# A minibinder against a bacterial SCP2 domain-containing protein

The binder covered a mostly helical surface of its target, a bacterial SCP2 domain-containing protein. On one side lay a helix with an exposed tryptophan, in the middle a short strand, and on the other side a helical stretch mixing polar, charged and nonpolar side chains.

Target sequence: MSTFPSLDYVQALRAHCNSLEPFNKATEWADVNLVLTFGEKRFWLKVYRGQIIDVMEYLPMSNAFGYRVVVSGQEDAWRDLMSGTKSWALLSTGRITIDGDLLEANRIHEALCLLVESLADVPEEK

Starting design, 88 residues: MSEIEEMRESLKAELEKLLKDEEARRYMREELDELFEQAEDVYEAIFIARRFARVARKAARKNLTLEEIKELMEEVAEDFEEYKRRRQ

Modelled complex:
């Protein structure tokens, strides 16, 4: 079951991103961890040499895992994206943000854009 | 209209809503056009767009002077040049 926002959904998102040649290329030399926030739900993603190689639910009070980049938005912004709102509109207006270590974020800028855009291509399954 | 052109026009519309100072709006529109002429793909355009919008929102929220806006936009241009260089 891949209901947004759930770990199963993020695993589907991971599989989708990993299938994209531009994502593989943009992360070819990456060794970076990021947090993806859907409102109050947070997920930790490990990006290593062309792939998202691990995902887990991130509980800040319980998890000690490091990360350098945060991609965030309220649930309604992400649902608008899934319903057809352009990813660049959400990014440019700040409804979805990329923050953290700017050097690291800029290094994989294309991959972060592809990650956000990919929610439009990963449907919920019930 | 291409996705990059659509993005540029959307940013100009947002700028018109955010800033009331005609001189600041003119400066930022001209700078946006210059930066978008240098964008070679959608990712470069998004890079510019996010930063441009942040400056416009900050300028409106903090009532920034034209000189302060120019400083921030110079930083955007420098960051974009560095980003493009690293992509090569």
């Amino acid at each position: 079951m891949s209901t947004f926002p759930s770990l199963d959904y993020v695993q589907a998102l991971r599989a989708h991103c990993n299938s994209l040649e531009p994502f593989n290329k943009a992360t070819e030399w990456a060794d970076v961890n990021l947090v993806l926030t859907f409102g109050e739900k947070r997920f930790w993603l490990k990006v290593y040499r062309g792939q998202i190689i691990d995902v887990m639910e991130y509980l800040p009070m319980s998890n000690a895992f490091g990360y350098r980049v945060v991609v965030s938005g309220q649930e309604d912004a992400w649902r608008d994206l899934m319903s057809g709102t352009k990813s660049w509109a959400l990014l440019s207006t700040g409804r979805i943000t990329i923050d953290g270590d700017l050097l690291e974020a800029n290094r994989i800028h294309e991959a972060l854009c592809l990650l956000v855009e990919s929610l439009a291509d990963v449907p919920e399954e019930k | 209209m291409s996705e990059i052109e659509e993005m540029r026009e959307s940013l100009k519309a947002e700028l018109e809503k955010l800033l009331k100072d005609e001189e600041a709006r003119r400066y930022m529109r001209e700078e946006l056009d210059e930066l978008f002429e240098q964008a070679e793909d959608v990712y470069e355009a998004i890079f510019i767009a996010r930063r441009f919008a942040r400056v416009a929102r900050k300028a409106a929220r903090k009532n920034l002077t034209l000189e302060e806006i120019k400083e921030l936009m110079e930083e955007v241009a420098e960051d974009f040049e560095e980003y493009k260089r690293r992509r090569q």

All structures and effects on binding described here were predicted by computation, and none was measured.

In the starting design, binder helix 1 lay against target Trp88, helix 3 ran across the middle of the site, and helix 4 reached target His109 and Glu110. Each variant was built from and compared with the reference, meaning the best design up to that point. Mutations were carried forward only when their variant became the reference.

## Helix 3 and the middle of the site

R51H, in binder helix 3, was predicted to be advantageous, and this variant became the reference. Histidine kept the hydrogen bond that arginine had made to target Asn106, perhaps serving that partner well by being shorter and less flexible. Nearby, binder Val42 met target Trp88, binder Ile46 met target His109, and binder Tyr43 bonded to target Glu117. In exchange, binder Arg50 left target Leu91 and Ile98, and binder Arg54 lost its salt bridge to target Asp99.

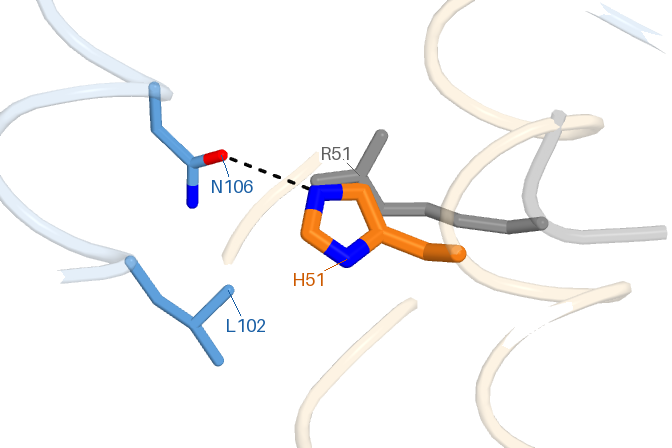
R51H beside target Leu102 and Asn106, with the old side chain in gray, the new one in orange and target residues in blue. These views use one predicted model apiece and draw its polar contacts as dashes; the text follows the consensus of the predictions, so the two can differ.

Pairing E3D in helix 1 with F47I in helix 3 was predicted to be damaging. Binder Asp3 stayed against target Trp88 and added a hydrogen bond to it. Binder Ile47 still touched target Asn106 and His109, but the hydrogen bonds to that histidine from its backbone and from binder Arg50 disappeared. A branched side chain may have fitted there less well than a flat ring, although neither mutation was tested alone.

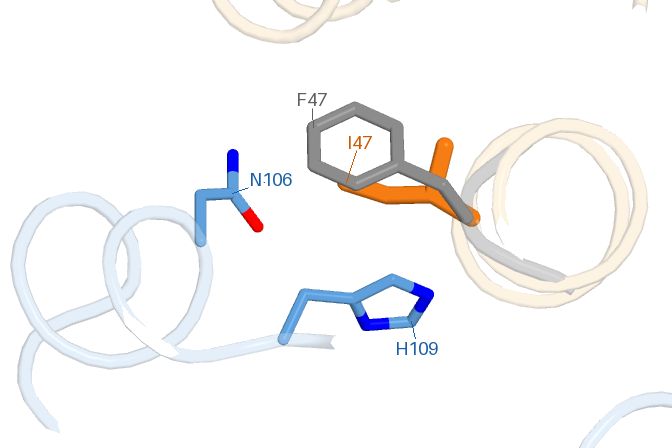
F47I with target Asn106 and His109.

Y43F, in helix 3, was predicted to be tolerated, with no real change. Removing the hydroxyl cost the hydrogen bond to target Glu117, but the ring stayed on target Glu110 and Cys113 and also reached Leu114, while the backbone bond to target His109 survived. The hydroxyl therefore appeared dispensable. The reference kept its tyrosine.

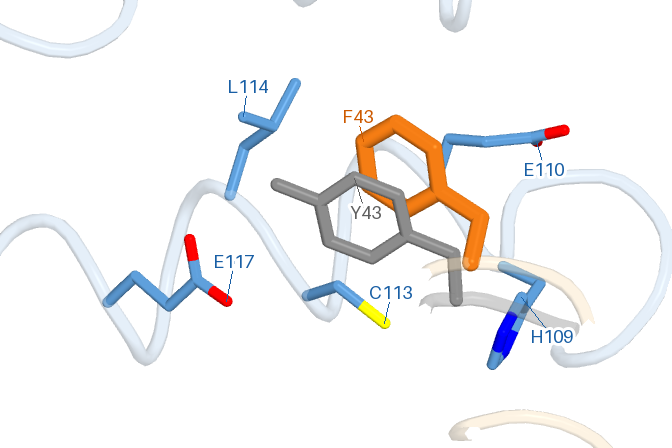
Y43F among target His109, Glu110, Cys113, Leu114 and Glu117.

The prediction for E3F in helix 1 together with A49M in helix 3 was severely damaging. In the reference, binder Glu3 had rested on target Trp88 and binder Ala49 on target Ser92. The variant could not be placed reliably on the target, so no new contacts were available to show which of the larger, nonpolar side chains was responsible.

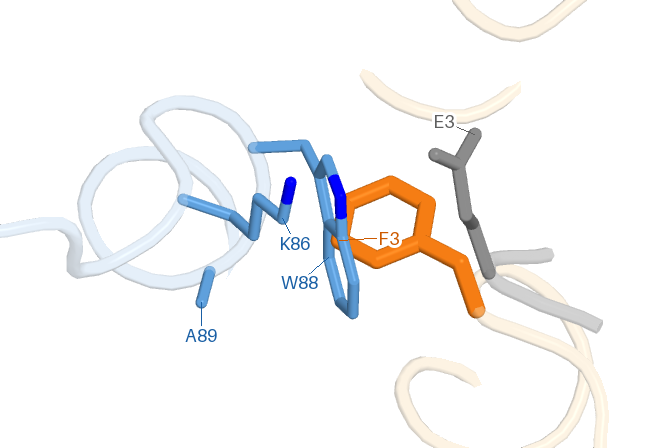
E3F near target Lys86, Trp88 and Ala89, with the variant laid onto the earlier design's pose.

V42I and R54W, both in helix 3, were jointly predicted to be damaging. Binder Ile42 touched target Trp88 just as valine had. Binder Arg54 had only grazed target Leu102, and the tryptophan replacing it found no lasting partner. Exchanging a charge for a large ring with nothing on the target to cover it may have been unfavorable, but the contacts did not settle the cause.

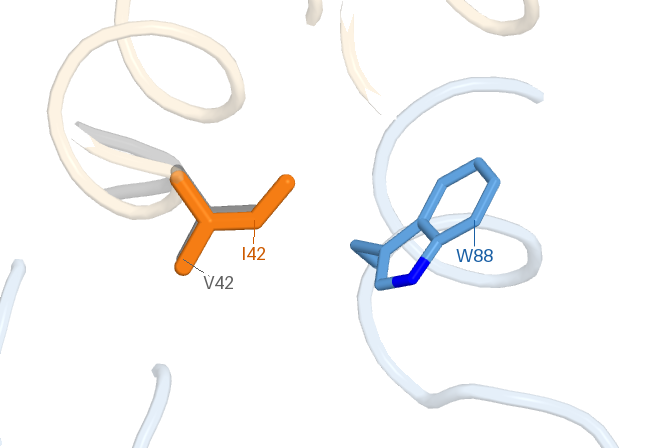
V42I next to target Trp88.

## The flanking helices 1 and 4

In helix 1, E6R with M7Q was predicted to be highly damaging. Binder Glu6 had leaned on target Trp88, whereas arginine made no consistent contact. Binder Gln7 kept methionine's contacts with target Trp88 and Ser92, but offered a polar amide in place of a nonpolar thioether. Either mutation could have left the tryptophan less well covered.

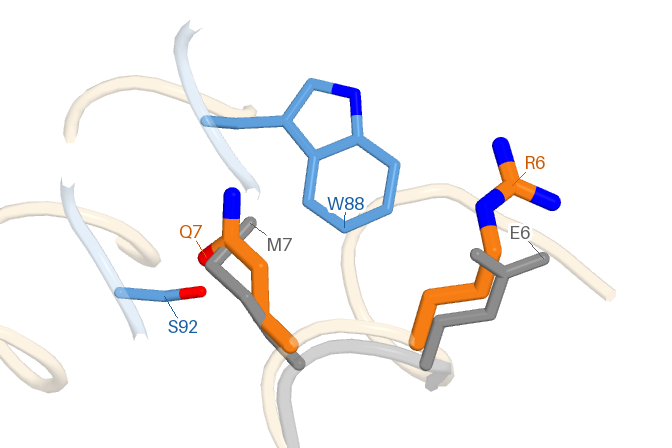
E6R and M7Q with target Trp88 and Ser92.

L11M, a turn further along helix 1, was tolerated in the prediction and was not adopted. Leucine had hardly reached target Ser92, and the longer methionine settled against it. That added contact alone made no clear difference.

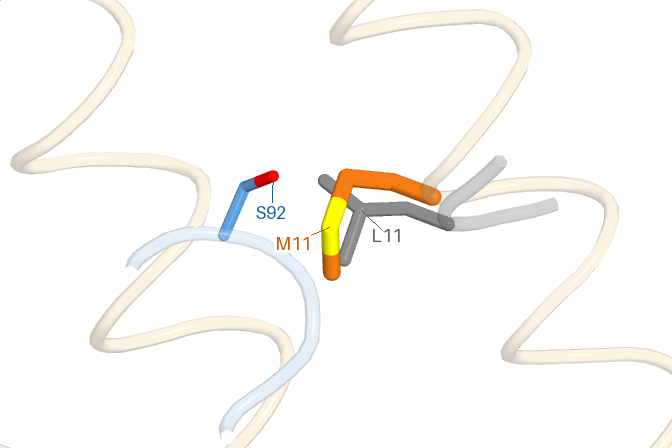
L11M beside target Ser92.

A variant carrying R57W in helix 3 and Y83Q in helix 4 was predicted to be severely damaging. Binder Arg57 had donated a hydrogen bond to the backbone of target Thr93, and tryptophan held no stable contact in its place. The ring of binder Tyr83 had lain against target His109, while glutamine only brushed that residue and target Asn106. Both edges of the interface gave something up, and their shares could not be separated.

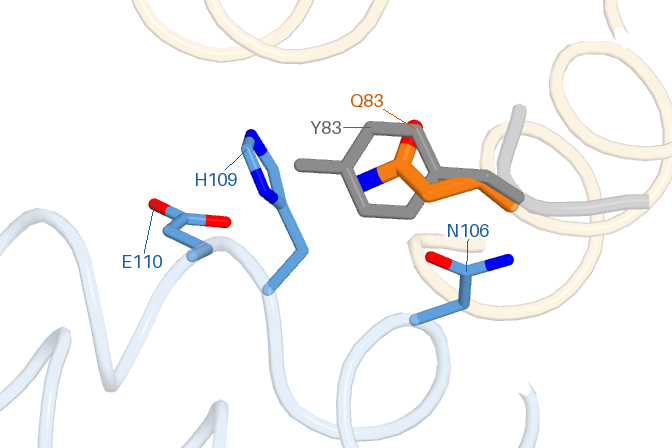
Y83Q with target Asn106, His109 and Glu110.

## The surface from target Trp88 to His109

F47P in helix 3, combined with D79E in helix 4, was predicted to be very damaging. Binder Phe47 had covered target Asn106 and His109 and bonded to the latter through its backbone, while binder Asp79 had been just within reach of target Asn106. No dependable placement emerged for the variant. Proline lacks the amide hydrogen that a helix needs, so distortion of helix 3 was a plausible but unproven cause.

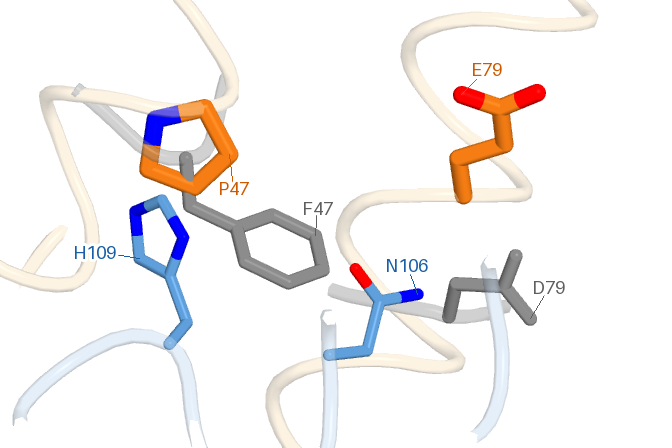
F47P and D79E with target Asn106 and His109.

E3R in helix 1 plus F47M in helix 3 also came out as strongly damaging in the prediction. Binder Arg3 still touched target Trp88, and binder Met47 retained phenylalanine's contacts with target Asn106 and His109. The bond from binder Tyr43 to target Glu117 was lost, but Y43F had shed it harmlessly, so the contacts did not explain the result. The charge reversal or the missing ring may have mattered.

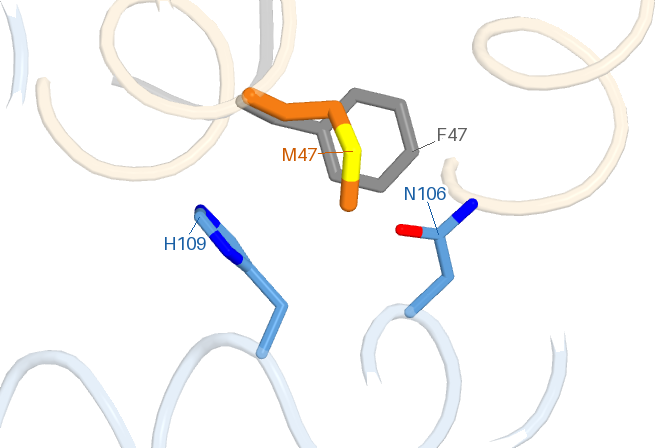
F47M against target Asn106 and His109.

A49I in helix 3 with E68Q in helix 4 was predicted to be advantageous, and both mutations entered the reference. Where alanine had touched only target Ser92, binder Ile49 also reached target Trp88 and Leu91. Binder position 68 had no steady partner on the target before or after. Along helix 1, Ser10 gained target Trp88 and Glu14 gained target Ser92 and Thr93, while Met7 left target Ser92.

Better nonpolar filling at position 49 was the likelier explanation, although it was not isolated. The earlier variant containing A49M had fared very differently, owing either to side-chain shape or to the accompanying E3F.

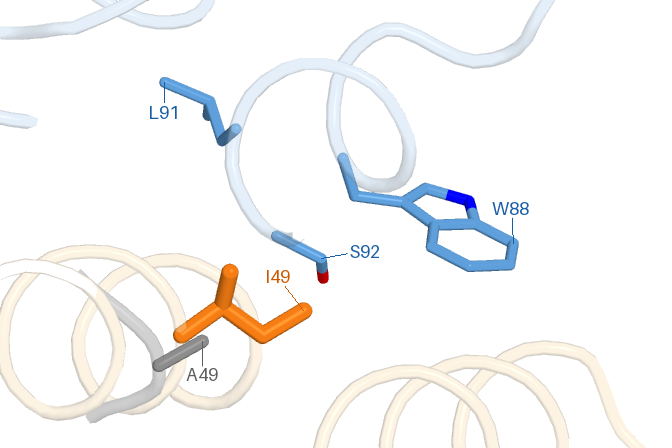
A49I with target Trp88, Leu91 and Ser92.

E44D and I46L, both in helix 3, were predicted to be tolerated and left the reference unchanged. Neither acid at binder position 44 engaged the target consistently. Binder Leu46 kept target Cys113 but exchanged target His109 for Trp88, while binder Glu3 and Ile49 lost touch with that tryptophan. The gains and losses apparently balanced.

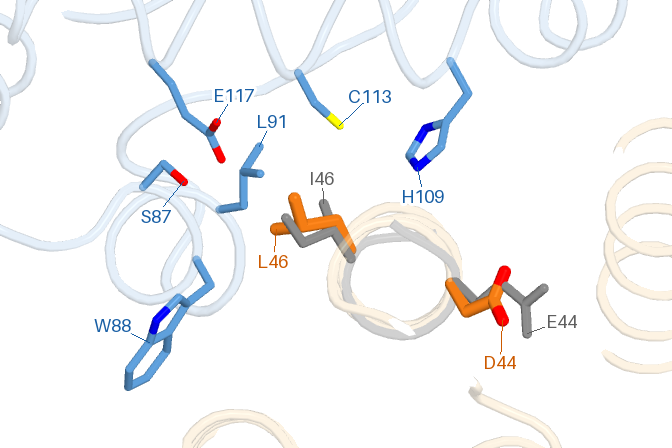
I46L and E44D, with target residues including Trp88, Leu91, His109 and Cys113.

The single mutation K17V, in helix 1, was predicted to be severely damaging. Neither lysine nor valine held a lasting contact with the target, yet binder Ser10 and Ile49 lost target Trp88, and binder Glu14 lost target Ser92. The effect thus seemed indirect. Valine branches close to the backbone and favors helices less than lysine does, so it may have altered how helix 1 sat.

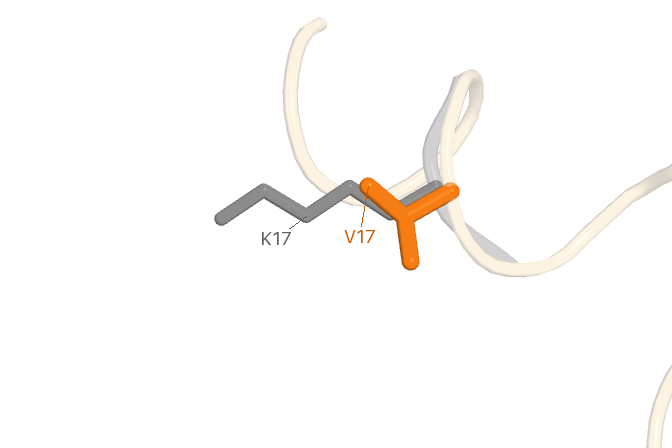
K17V, with the old binder laid onto the new pose and no target residue close enough to be drawn.

On its own, I46L in helix 3 was predicted to be tolerated, without benefit, and was not kept. Leucine again traded target His109 for Trp88 while holding Cys113, and binder Glu3 and Ile49 again came away from the tryptophan. This tied that rearrangement to I46L and suggested that E44D had done little.

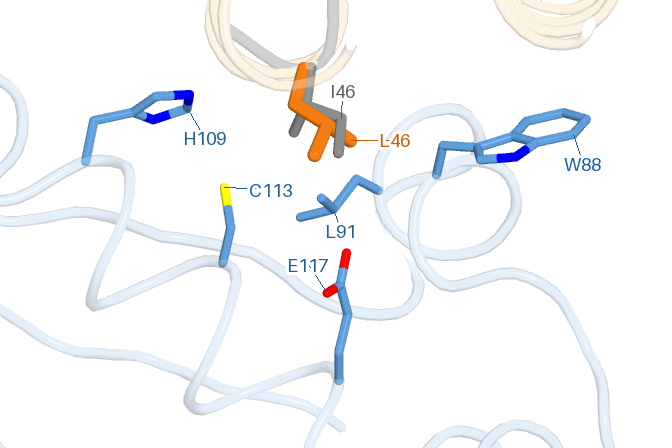
I46L among target Trp88, Leu91, His109, Cys113 and Glu117.

The prediction for I46V in helix 3 with D79N in helix 4 was neutral: the pair was tolerated but not adopted. The smaller valine preserved isoleucine's contacts with target His109 and Cys113. Binder Asp79 was hydrogen-bonded to target Asn106 in this reference, and asparagine did the same, suggesting that the bond needed no negative charge.

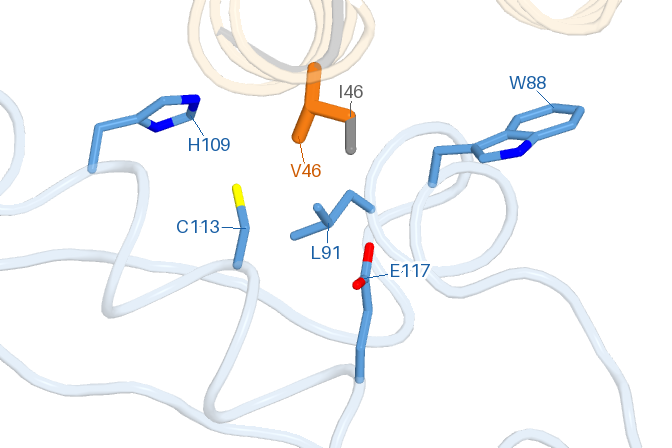
I46V with target Trp88, Leu91, His109, Cys113 and Glu117.

Combined instead with S10G in helix 1, D79N was again predicted to be tolerated, and the reference stood. The bond from binder position 79 to target Asn106 persisted. Glycine gave up serine's contact with target Trp88, and binder Glu3 also left that residue, so neither contact appeared essential.

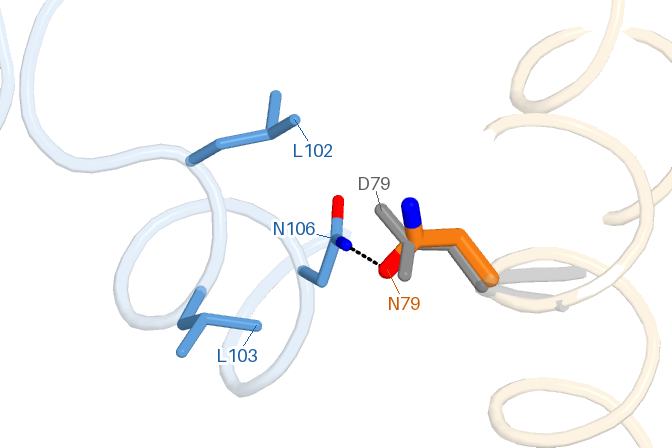
D79N near target Leu102, Leu103 and Asn106.

The neighboring helix 3 mutations I46M and F47W were predicted to be tolerated and were not carried forward. Binder Met46 kept target Cys113 but lost His109. Binder Trp47 preserved phenylalanine's contacts and added a hydrogen bond to target Asn106, as binder Asp79 lost its own. Beside the isoleucine, proline and methionine variants, this suggested a preference for an aromatic ring at position 47, though each had included a second mutation.

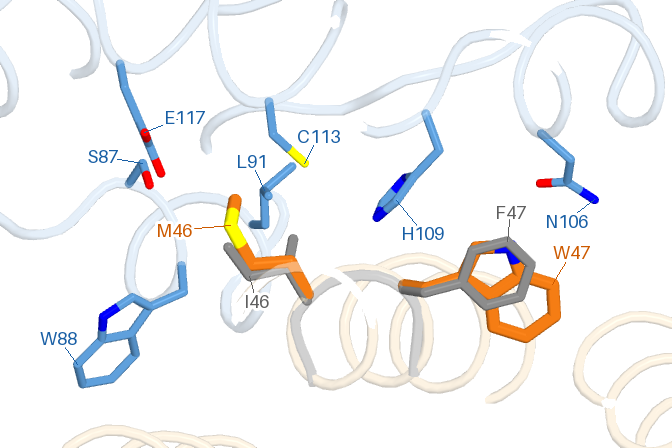
I46M and F47W, with target residues including Trp88, Asn106, His109 and Cys113.

## Helix 1 along target Trp88, Ser92 and Thr93

L11M with E14G, both in helix 1, was predicted to be advantageous and gave a new reference. Binder Met11 settled onto target Ser92, while binder Gly14 only skimmed target Ser92 and Thr93, where glutamate had rested. Binder Ser10 gained a hydrogen bond to target Ser92, binder Leu18 reached target Thr93, and binder Arg57 met target Thr97. Meanwhile binder Glu6 and Ile49 left target Trp88, and binder Ala53 left target Ser92.

Removing the glutamate side chain may have let helix 1 lie closer to the target. L11M alone had been neutral, but on an earlier reference, so the gain could have come from E14G or from the combination.

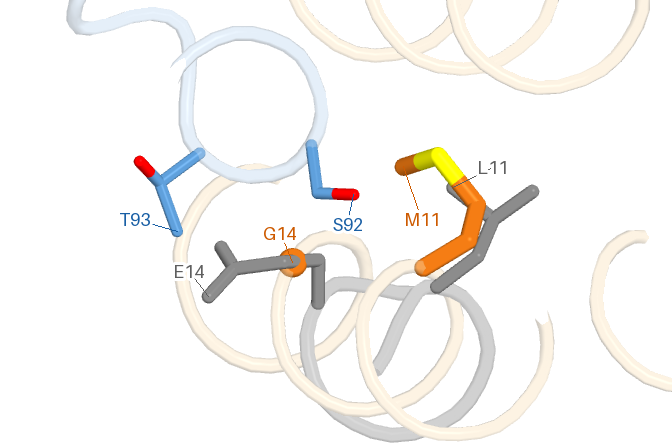
E14G and L11M with target Ser92 and Thr93.

E3A, near the start of helix 1, was predicted to be tolerated and was not retained. Binder Glu3 had been hydrogen-bonded to target Trp88, and alanine made no persistent contact. The bond seemed to contribute little, which hinted that the earlier variants at this position had suffered from their new side chains or companion mutations more than from losing glutamate.

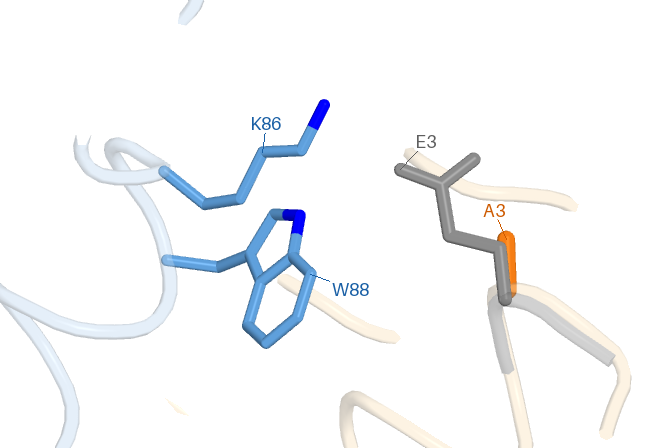
E3A near target Lys86 and Trp88.

## The whole interface

The best design overall carried L11M, E14G, A49I, R51H and E68Q. Together they were predicted to be strongly advantageous over the starting design, and the interface was modelled with confidence.

Final sequence: MSEIEEMRESMKAGLEKLLKDEEARRYMREELDELFEQAEDVYEAIFIIRHFARVARKAARKNLTLEQIKELMEEVAEDFEEYKRRRQ

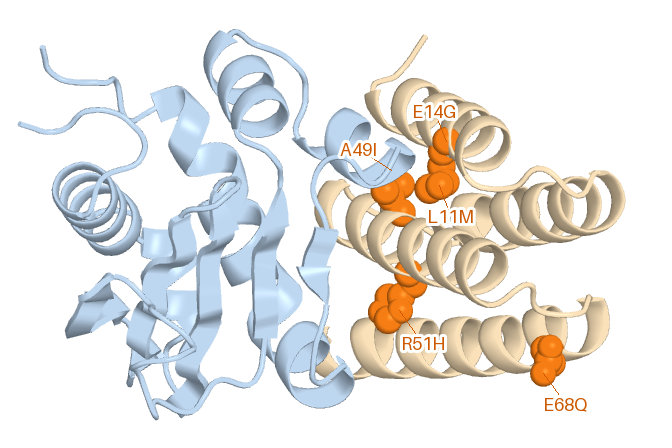
The whole final complex, with the target in pale blue, the binder in pale orange and the side chains that differ from the start as orange spheres.

The predictions favored a binder with helix 3 at the center of the site. They supported aromatic rings at binder position 43, over target Glu110 and Cys113, and at position 47, over target Asn106 and His109. Binder position 46 accepted several nonpolar side chains against target Cys113. The favored design placed Ile49 against target Leu91 and Ser92, and His51 was preferred to arginine as a partner for target Asn106. Binder Arg50, never mutated, bonded to target Asn106 and His109, while binder Arg54 touched target Leu102 and binder Arg57 paired with target Asp99.

On helix 1, the predictions favored keeping Met7 on target Trp88, combining Met11 with Gly14 beside target Ser92, and retaining Lys17, which in the final design bonded to the backbone of target Thr93. On helix 4, Tyr83 and Arg87 engaged target Glu110, and either an acid or an amide at position 79 served target Asn106.

The clearest single change to avoid was valine at binder position 17. On the evidence of paired mutations, the predictions also disfavored nonaromatic residues at binder position 47, tryptophan in place of Arg54 or Arg57, loss of the ring at position 83, E6R with M7Q, and E3F with A49M.